The target is a helix-turn-helix transcriptional regulator from Fructobacillus: MISFKSKYSWSIEEICKNVGFSRQTFEAHWRNHKWFPKPYFKSGNLVLYRGTKIEEFVEKIEKHGGV

The starting binder is an antibody Fv: VH: QVQLKESGPGLVAPSQSLSITCTVSGFSLTDVFMNWVRQPPEKGLEWLGMIFDDGYTDYNSALKSRLSITKDNSKSQVFLKMNSLQTDDTARYYCAMIKKGTEDEYWGQGTLVTVSA VL: NIMMTQSPSSLAVSAGEKVTMSCKSSQSLNIPGIGKSDLAWYQQKPGQSPKLLIYWASNRASGVPDRFTGSGSGTDFTLTINSVQTEDLAVYYCHQSFRGQTFGGGTKLEIK

Structure prediction before any mutation:
């Protein structure tokens, strides 16, 4: 798993591959989490997240146990 | 009321392709994730693949080269295609629905597909 | 691929008895930072479609009686039925959705 700060832009597929979990796990536990960032870009089926914002989310869930 | 109904060919010859349709009522296909699962007679469950609300697909890696899952949102239909059938592909084939944003699951009754010469 | 191993493969008990069955995964199912595991239990009664009983290792699905209890984390999970009823005759499958999806081989529960 590389730091999400290593890239400016992350697709859902890239996020799942970097963490090592399924799209189903992402949809159930990360995407719907109250602290998960909104995408910075969304057009049709293309959804992109800011790497720094994902890293902030990861740090926050690790600090608080995901609650 | 939510209903899932699988419709398939019943009997298929070896080396041919399987096509099964799952018809969904009670939800729009843009609000759900759809799974395909099979069960050989007297055996356990095997996941085949999943199609998400946006059309992204995820497949069982052992079967991926033979599988295609597609959907038609306007017809409320999800399609399973499997190529190069053999007798060990004989099973009951289920579609199952997960309501997006929840853990609510709904299963069809399944359709029996027999692969025999 | 994550392998799922269930034990025992079958067991028989009298109504009212406590039943415990095991599920082990070849890799951790813990979701990073969330404190949950992507482990589910399904019940399949004879002639019926599978029914979700437990999700995220310990959460009962809607309408599932509280005699069904899921526990465990990481790689080791348990389904417990505190007071088995005759309608609990079924095969029980564990299931992971952390990487792809995999069902265990099942535990067949017989009554008597």
């Amino acid at each position: 798993m590389i730091s999400f700060k290593s890239k400016y832009s992350w697709s859902i597929e890239e996020i799942c591959k970097n963490v090592g979990f399924s799209r189903q796990t992402f949809e159930a536990h990360w995407r719907n989490h109250k602290w998960f960032p909104k995408p910075y870009f969304k057009s049709g089926n293309l959804v992109l997240y800011r790497g720094t914002k994902i890293e902030e989310f990861v740090e926050k869930i690790e600090k608080h146990g995901g609650v | 009321q939510v209903q899932l109904k699988e419709s398939g060919p019943g009997l298929v010859a070896p080396s041919q392709s399987l096509s099964i349709t799952c018809t969904v009522s009670g939800f729009s296909l843009t609000d759900v994730f759809m799974n395909w699962v099979r069960q050989p007679p007297e055996k356990g469950l095997e996941w085949l693949g999943m199609i998400f609300d946006d059309g992204y697909t995820d497949y069982n890696s052992a079967l991926k080269s033979r599988l295609s899952i597609t959907k038609d949102n306007s017809k409320s239909q999800v399609f399973l295609k499997m190529n190069s059938l053999q007798t060990d592909d004989t099973a009951r084939y289920y579609c199952a629905m997960i309501k997006k944003g929840t853990e609510d699951e709904y299963w069809g009754q399944g359709t029996l597909v027999t692969v025999s010469a | 691929n994550i392998m799922m191993t269930q034990s025992p493969s079958s067991l028989a008990v009298s109504a009212g008895e406590k039943v415990t069955m095991s599920c082990k995964s070849s890799q951790s199912l813990n979701i990073p930072g969330i404190g949950k595991s992507d482990l589910a239990w399904y019940q399949q009664k004879p002639g019926q479609s599978p029914k979700l009983l437990i999700y995220w290792a310990s959460n009962r699905a809607s309408g599932v009686p509280d005699r069904f209890t899921g526990s465990g984390s990481g790689t080791d999970f348990t389904l417990t039925i505190n007071s088995v009823q005759t309608e609990d005759l079924a095969v029980y499958y564990c299931h992971q959705s952390f990487r792809g999806q995999t069902f265990g081989g099942g535990t067949k529960l017989e009554i008597k």

The site centers on a helical stretch of the target from R23 to H29 and the loop just before it. Heavy F33, M50, F52, D54 and Y56 gather around target R23, Q24 and E27. The light chain covers target V19, F21, T25 and H29, and its CDR-L3 backbone hydrogen-bonds to target S22. Numbering is sequential along each chain. All structures and binding effects here are computed predictions, with no experiments behind them. Each variant is compared with the baseline, the best design up to that point.

Light P32Y, in CDR-L1, is expected to help. The proline rests against target V19 and F21, whereas tyrosine reaches target M1 and E62, hydrogen-bonding to E62 and, through its backbone, to target W30. Light R99 also gains a hydrogen bond to the target G20 backbone. A long ring with a polar tip seems to suit this mixed surface, and the variant becomes the baseline.

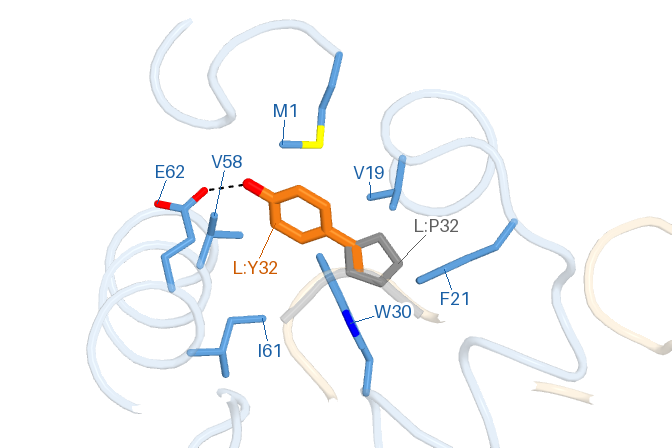
Light P32Y, with the old side chain in gray, the new one in orange and target residues including M1, V19, F21, W30 and E62 in blue. The close-ups each come from a single predicted structure, whose polar contacts are dashed; the text goes by what most predictions agree on, which may be fewer bonds.

With light I31V, next door, the modelled interface improves. Valine touches target F21, T25 and H29 just as isoleucine does, while light I34 gains contact with target H29 and light S97 with target Q24. The smaller side chain may let its neighbors settle, though its own contacts do not explain the gain. The replacement is kept.

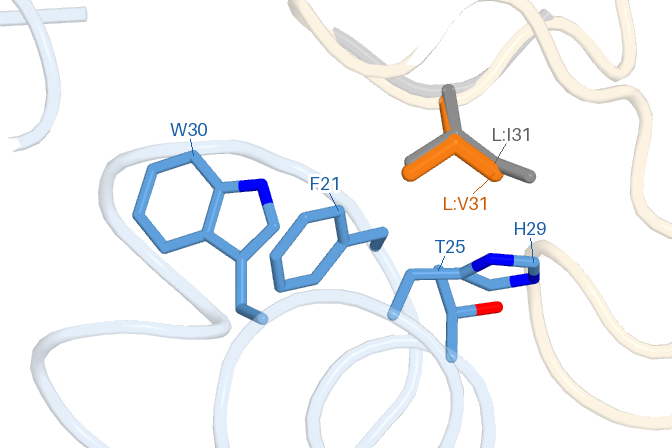
Light I31V beside target F21, T25, H29 and W30.

Light G33P/I34M, further along CDR-L1, is expected to help and enters the baseline. Glycine's backbone hydrogen bond to target G66 gives way to proline packing against target W30, V58 and I61. Methionine retains isoleucine's contacts with target H29 and W30 and adds I61. Fuller coverage of this hydrophobic patch probably outweighs some packing lost nearby, but neither replacement can be credited alone.

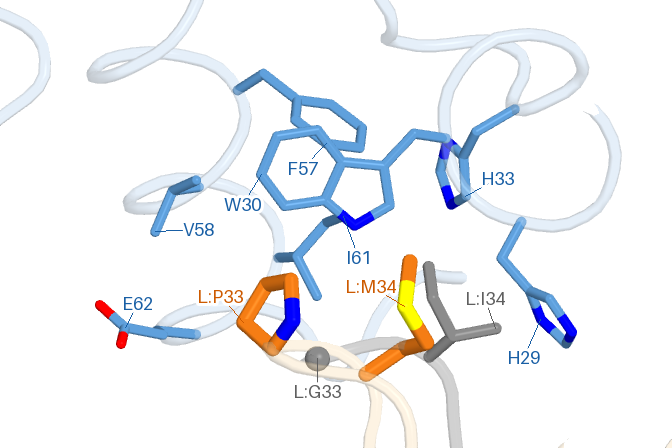
Light G33P/I34M with target H29, W30, V58 and I61.

Light F98L, in CDR-L3, leaves the modelled interface about the same. Leucine loses the ring's contact with target F21 and one hydrogen bond to target S22, but the backbone-to-backbone bond with S22 survives. The aromatic ring therefore looks dispensable. The baseline retains phenylalanine.

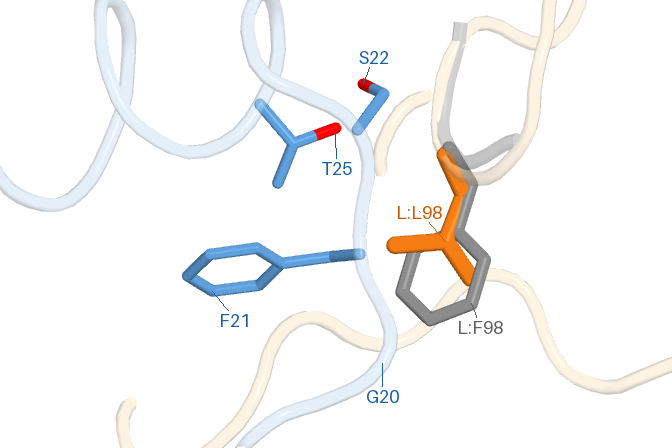
Light F98L near target F21, S22 and T25.

Combining heavy F52D/T102P with light D38R is expected to hurt badly. In the baseline, heavy F52 in CDR-H2 lies across target R23, Q24 and E27, heavy T102 in CDR-H3 grazes target N32, and light D38 in CDR-L1 hydrogen-bonds to target T25. The variant cannot be placed reliably, so its contacts are unknown. Losing a ring, constraining a loop or reversing a charge could each contribute, and all three replacements are dropped.

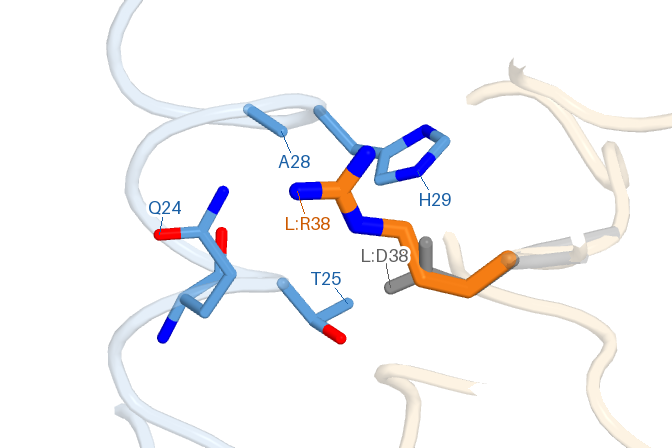
Light D38R, with the variant laid onto the earlier design's pose, near target Q24, T25, A28 and H29.

The modelled interface deteriorates sharply with heavy D54T and light S97T/F98W. Heavy D54, in CDR-H2, normally forms a salt bridge with target R23 and contacts target N45, while the backbone at the two light positions bonds to target S22 and T25. Threonine cannot supply that salt bridge, and added bulk might disturb CDR-L3. With no trustworthy pose, both explanations remain conjecture. The baseline stands.

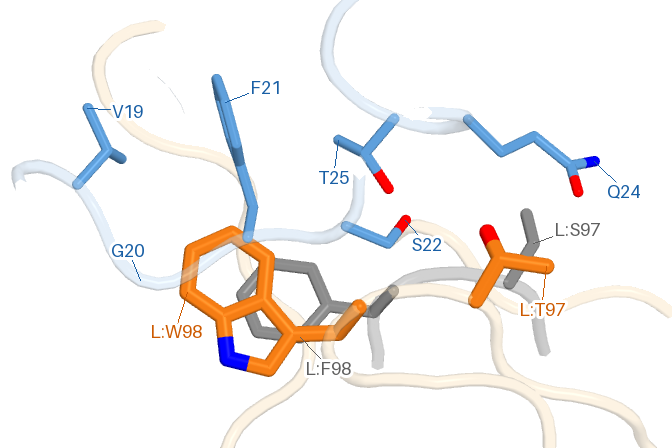
Light S97T/F98W with target F21, S22, Q24 and T25.

Heavy F52L/E103Y is expected to hurt greatly and is set aside. Leucine reaches only target R23, giving up the ring's contacts with target Q24 and E27, and heavy D53 loses its salt bridge to R23. In CDR-H3, tyrosine bonds to the backbone of target A28, which glutamate only brushes. Reduced coverage by CDR-H2 is a plausible cause, although the two replacements are not separated.

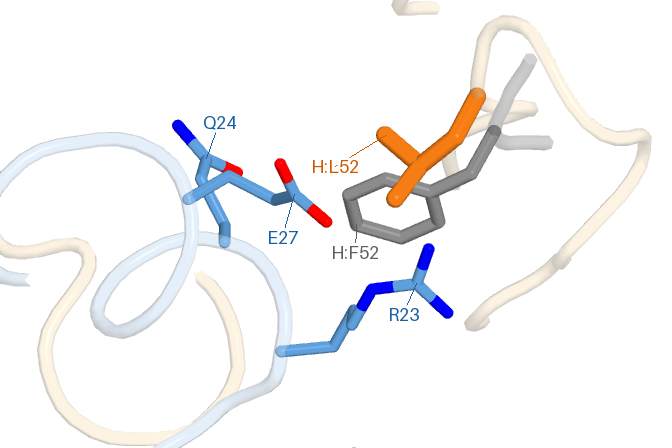
Heavy F52L against target R23, Q24 and E27.

Light D38E makes no appreciable difference to the prediction. The longer acid preserves the hydrogen bond to target T25 and adds one to target H29. Either carboxylate appears to suit these polar partners, and an extra bond need not mean a better interface. Aspartate stays in the baseline.

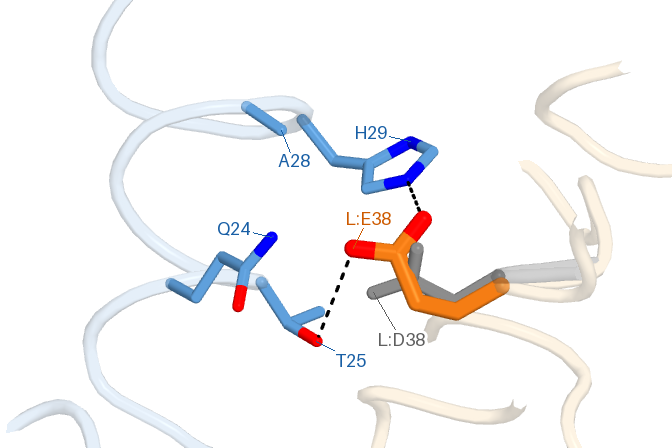
Light D38E facing target T25 and H29.

With heavy Y56E and light F98P, the modelled interface deteriorates severely. The CDR-H2 tyrosine lies against target R23, whereas glutamate hardly reaches it despite the complementary charge. Proline keeps the backbone-to-backbone bond with target S22 but loses target F21. Leucine at light 98 loses the same contact harmlessly, so suspicion falls on the missing tyrosine or on proline's backbone constraint. Neither replacement is kept.

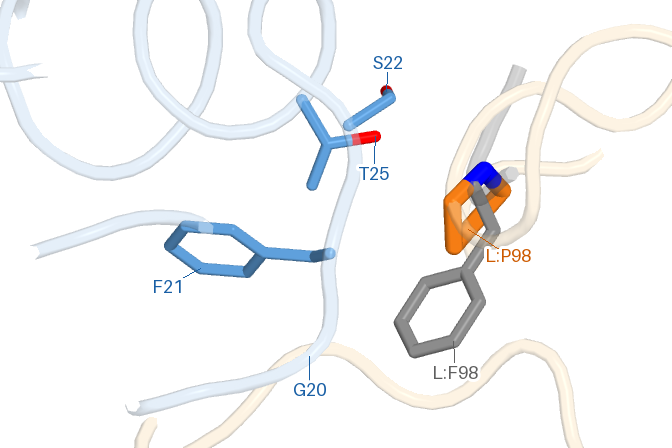
Light F98P beside target F21, S22 and T25.

Light D38G/F98Y is expected to hurt substantially. Glycine gives up the hydrogen bond to target T25 and only skims target H29. Tyrosine preserves the contacts with target F21 and S22 and adds a backbone bond to T25, but the binder shifts on the target. The acid may help set the pose, or the added hydroxyl may disturb it. The variant is discarded.

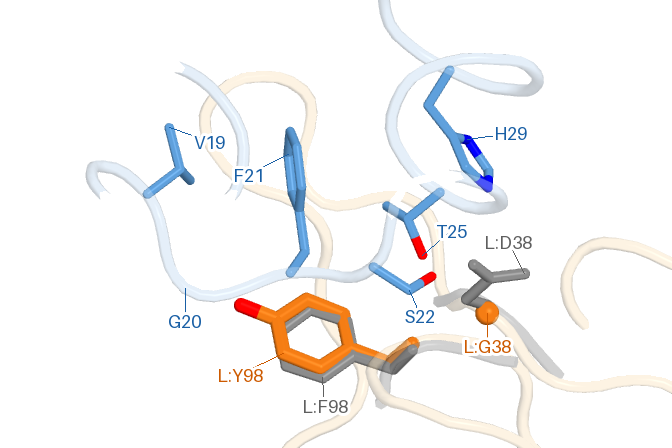
Light D38G/F98Y with target F21, S22, T25 and H29.

Light G35L, in CDR-L1, is predicted to be roughly neutral. Glycine has no lasting partner, while leucine meets target G65 and G66 and forms a backbone hydrogen bond with the latter. These residues lie at the target's C-terminal end, where flexibility may make contacts worth little. The baseline keeps glycine.

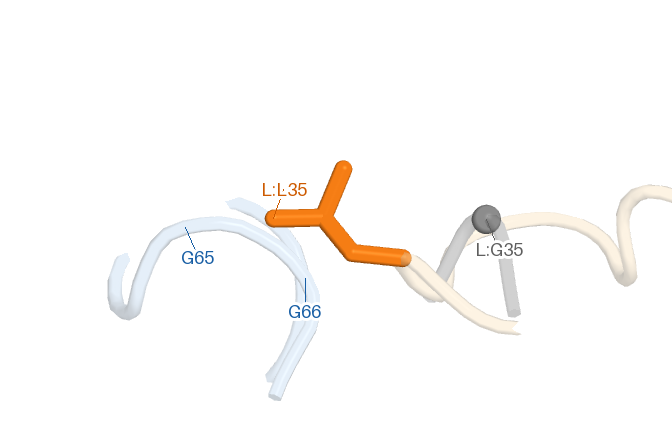
Light G35L next to target G65 and G66.

The modelled interface improves with light K36V/D38E/F98L, which becomes the baseline. In CDR-L1, valine sits against target H29, which lysine scarcely touches, and glutamate extends the acid's hydrogen bonding from target T25 to H29 as well. Leucine here retains the contacts with target F21 and S22. Since light D38E and F98L are each neutral alone, valine is the likeliest contributor, but it is not tested alone and the three may act together.

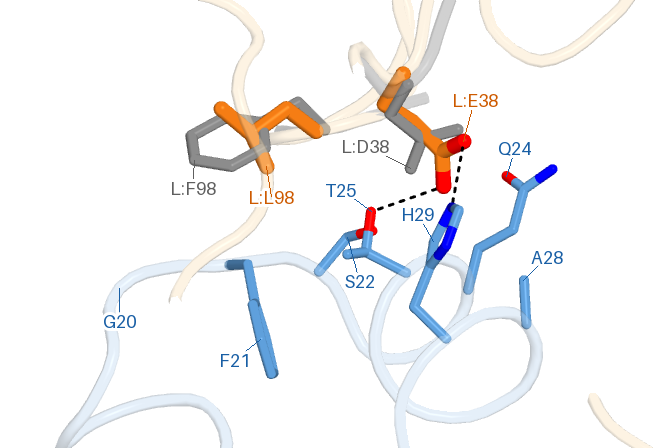
Light D38E/F98L with target F21, S22, T25 and H29.

Heavy F52D/Y56G together with light R99N is expected to hurt severely. Aspartate trades the ring's broad packing for a salt bridge to target R23, and glycine abandons tyrosine's contact with that arginine. Heavy M50 and light Q101 both lose target Q24, while light 99, in CDR-L3, is marginal before and after. The new charge pair apparently cannot make up for these losses, and the baseline is unchanged.

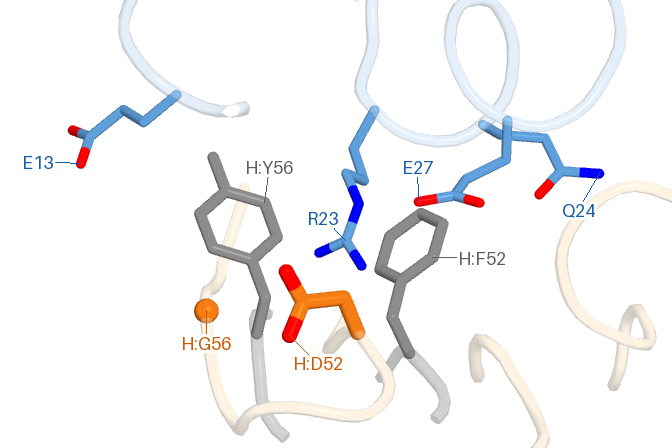
Heavy F52D/Y56G near target R23, Q24 and E27.

Light Y32L makes the modelled interface deteriorate sharply. Leucine keeps the backbone hydrogen bond to target W30 but loses tyrosine's packing against target M1, V19, W30 and V58, along with its hydrogen bond to target E62. This single replacement suggests that hydrophobicity alone is insufficient, though it cannot distinguish the ring's role from the hydroxyl's. Tyrosine stays.

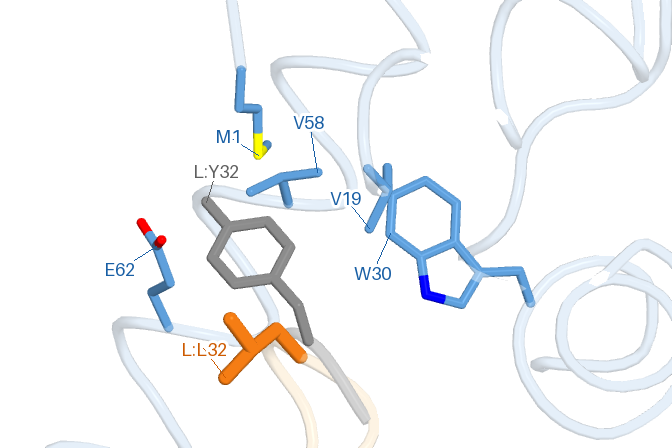
Light Y32L among target M1, V19, W30, V58 and E62.

Light S97A is expected neither to help nor to hurt. This position bonds to target S22 and T25 through its backbone, which probably explains why alanine can stand in. Light E38 loses its bond to target T25 without evident cost. Serine is retained.

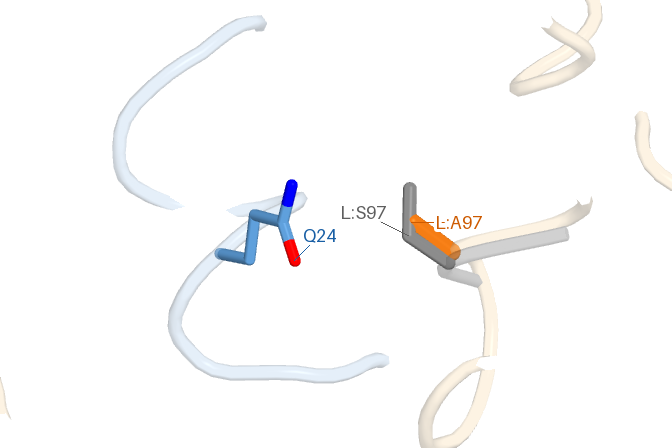
Light S97A beside target Q24.

With heavy T102R, the modelled interface holds about level. Threonine has no consistent partner, and arginine only brushes target Q24. Light E38 gains packing against target T25, while heavy F52 loses target E27 and heavy D53 loses its salt bridge to target R23. The longer side chain seems to find little to engage and is not adopted.

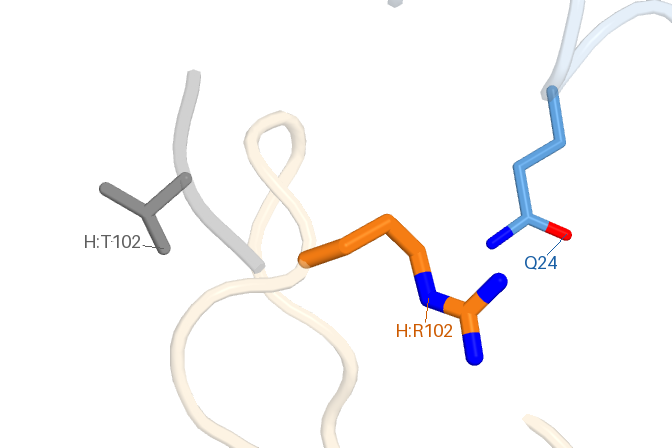
Heavy T102R near target Q24, with the old binder laid onto the new pose.

The best design overall carries light I31V/P32Y/G33P/I34M/K36V/D38E/F98L and the original heavy chain. Its interface is confidently modelled and predicted to be far better than the starting one.

Its sequence is: VH: QVQLKESGPGLVAPSQSLSITCTVSGFSLTDVFMNWVRQPPEKGLEWLGMIFDDGYTDYNSALKSRLSITKDNSKSQVFLKMNSLQTDDTARYYCAMIKKGTEDEYWGQGTLVTVSA VL: NIMMTQSPSSLAVSAGEKVTMSCKSSQSLNVYPMGVSELAWYQQKPGQSPKLLIYWASNRASGVPDRFTGSGSGTDFTLTINSVQTEDLAVYYCHQSLRGQTFGGGTKLEIK

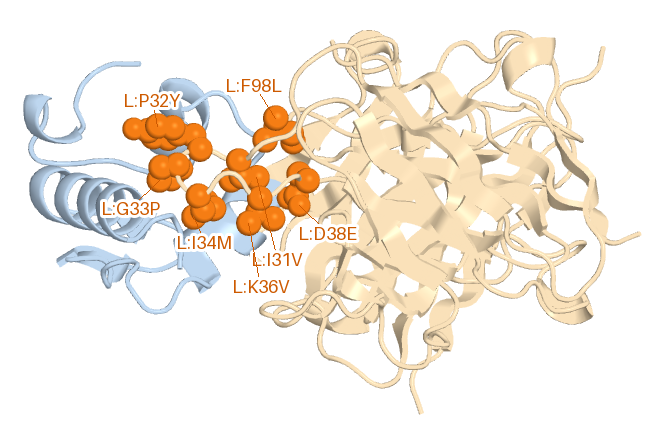
The whole final complex, with the target in pale blue, the binder in pale orange and side chains that differ from the start as orange spheres.

The predictions favor a CDR-L1 that covers the target's hydrophobic patch at W30, V58 and I61. Tyrosine at light 32 has the clearest support, combining broad packing with a hydrogen bond to target E62. Around it they favor valine at light 31, the proline and methionine pair at light 33 and 34 and, less certainly, valine at light 36 against target H29. Either acid serves at light 38, facing target T25 and H29. CDR-L3 holds target S22 through its backbone, accepting serine or alanine at light 97 and phenylalanine or leucine at light 98.

On the heavy chain, the predictions favor keeping aromatic F52 and Y56 and acidic D54 around target R23. Every variant that replaces one of these, or removes the acid at light 38, fares far worse, although each also carries other replacements. On that evidence, the changes to avoid are trading those rings for charges or smaller side chains, removing either acid, and putting leucine at light 32. Extra contact with the target's C-terminal glycines brings no predicted benefit.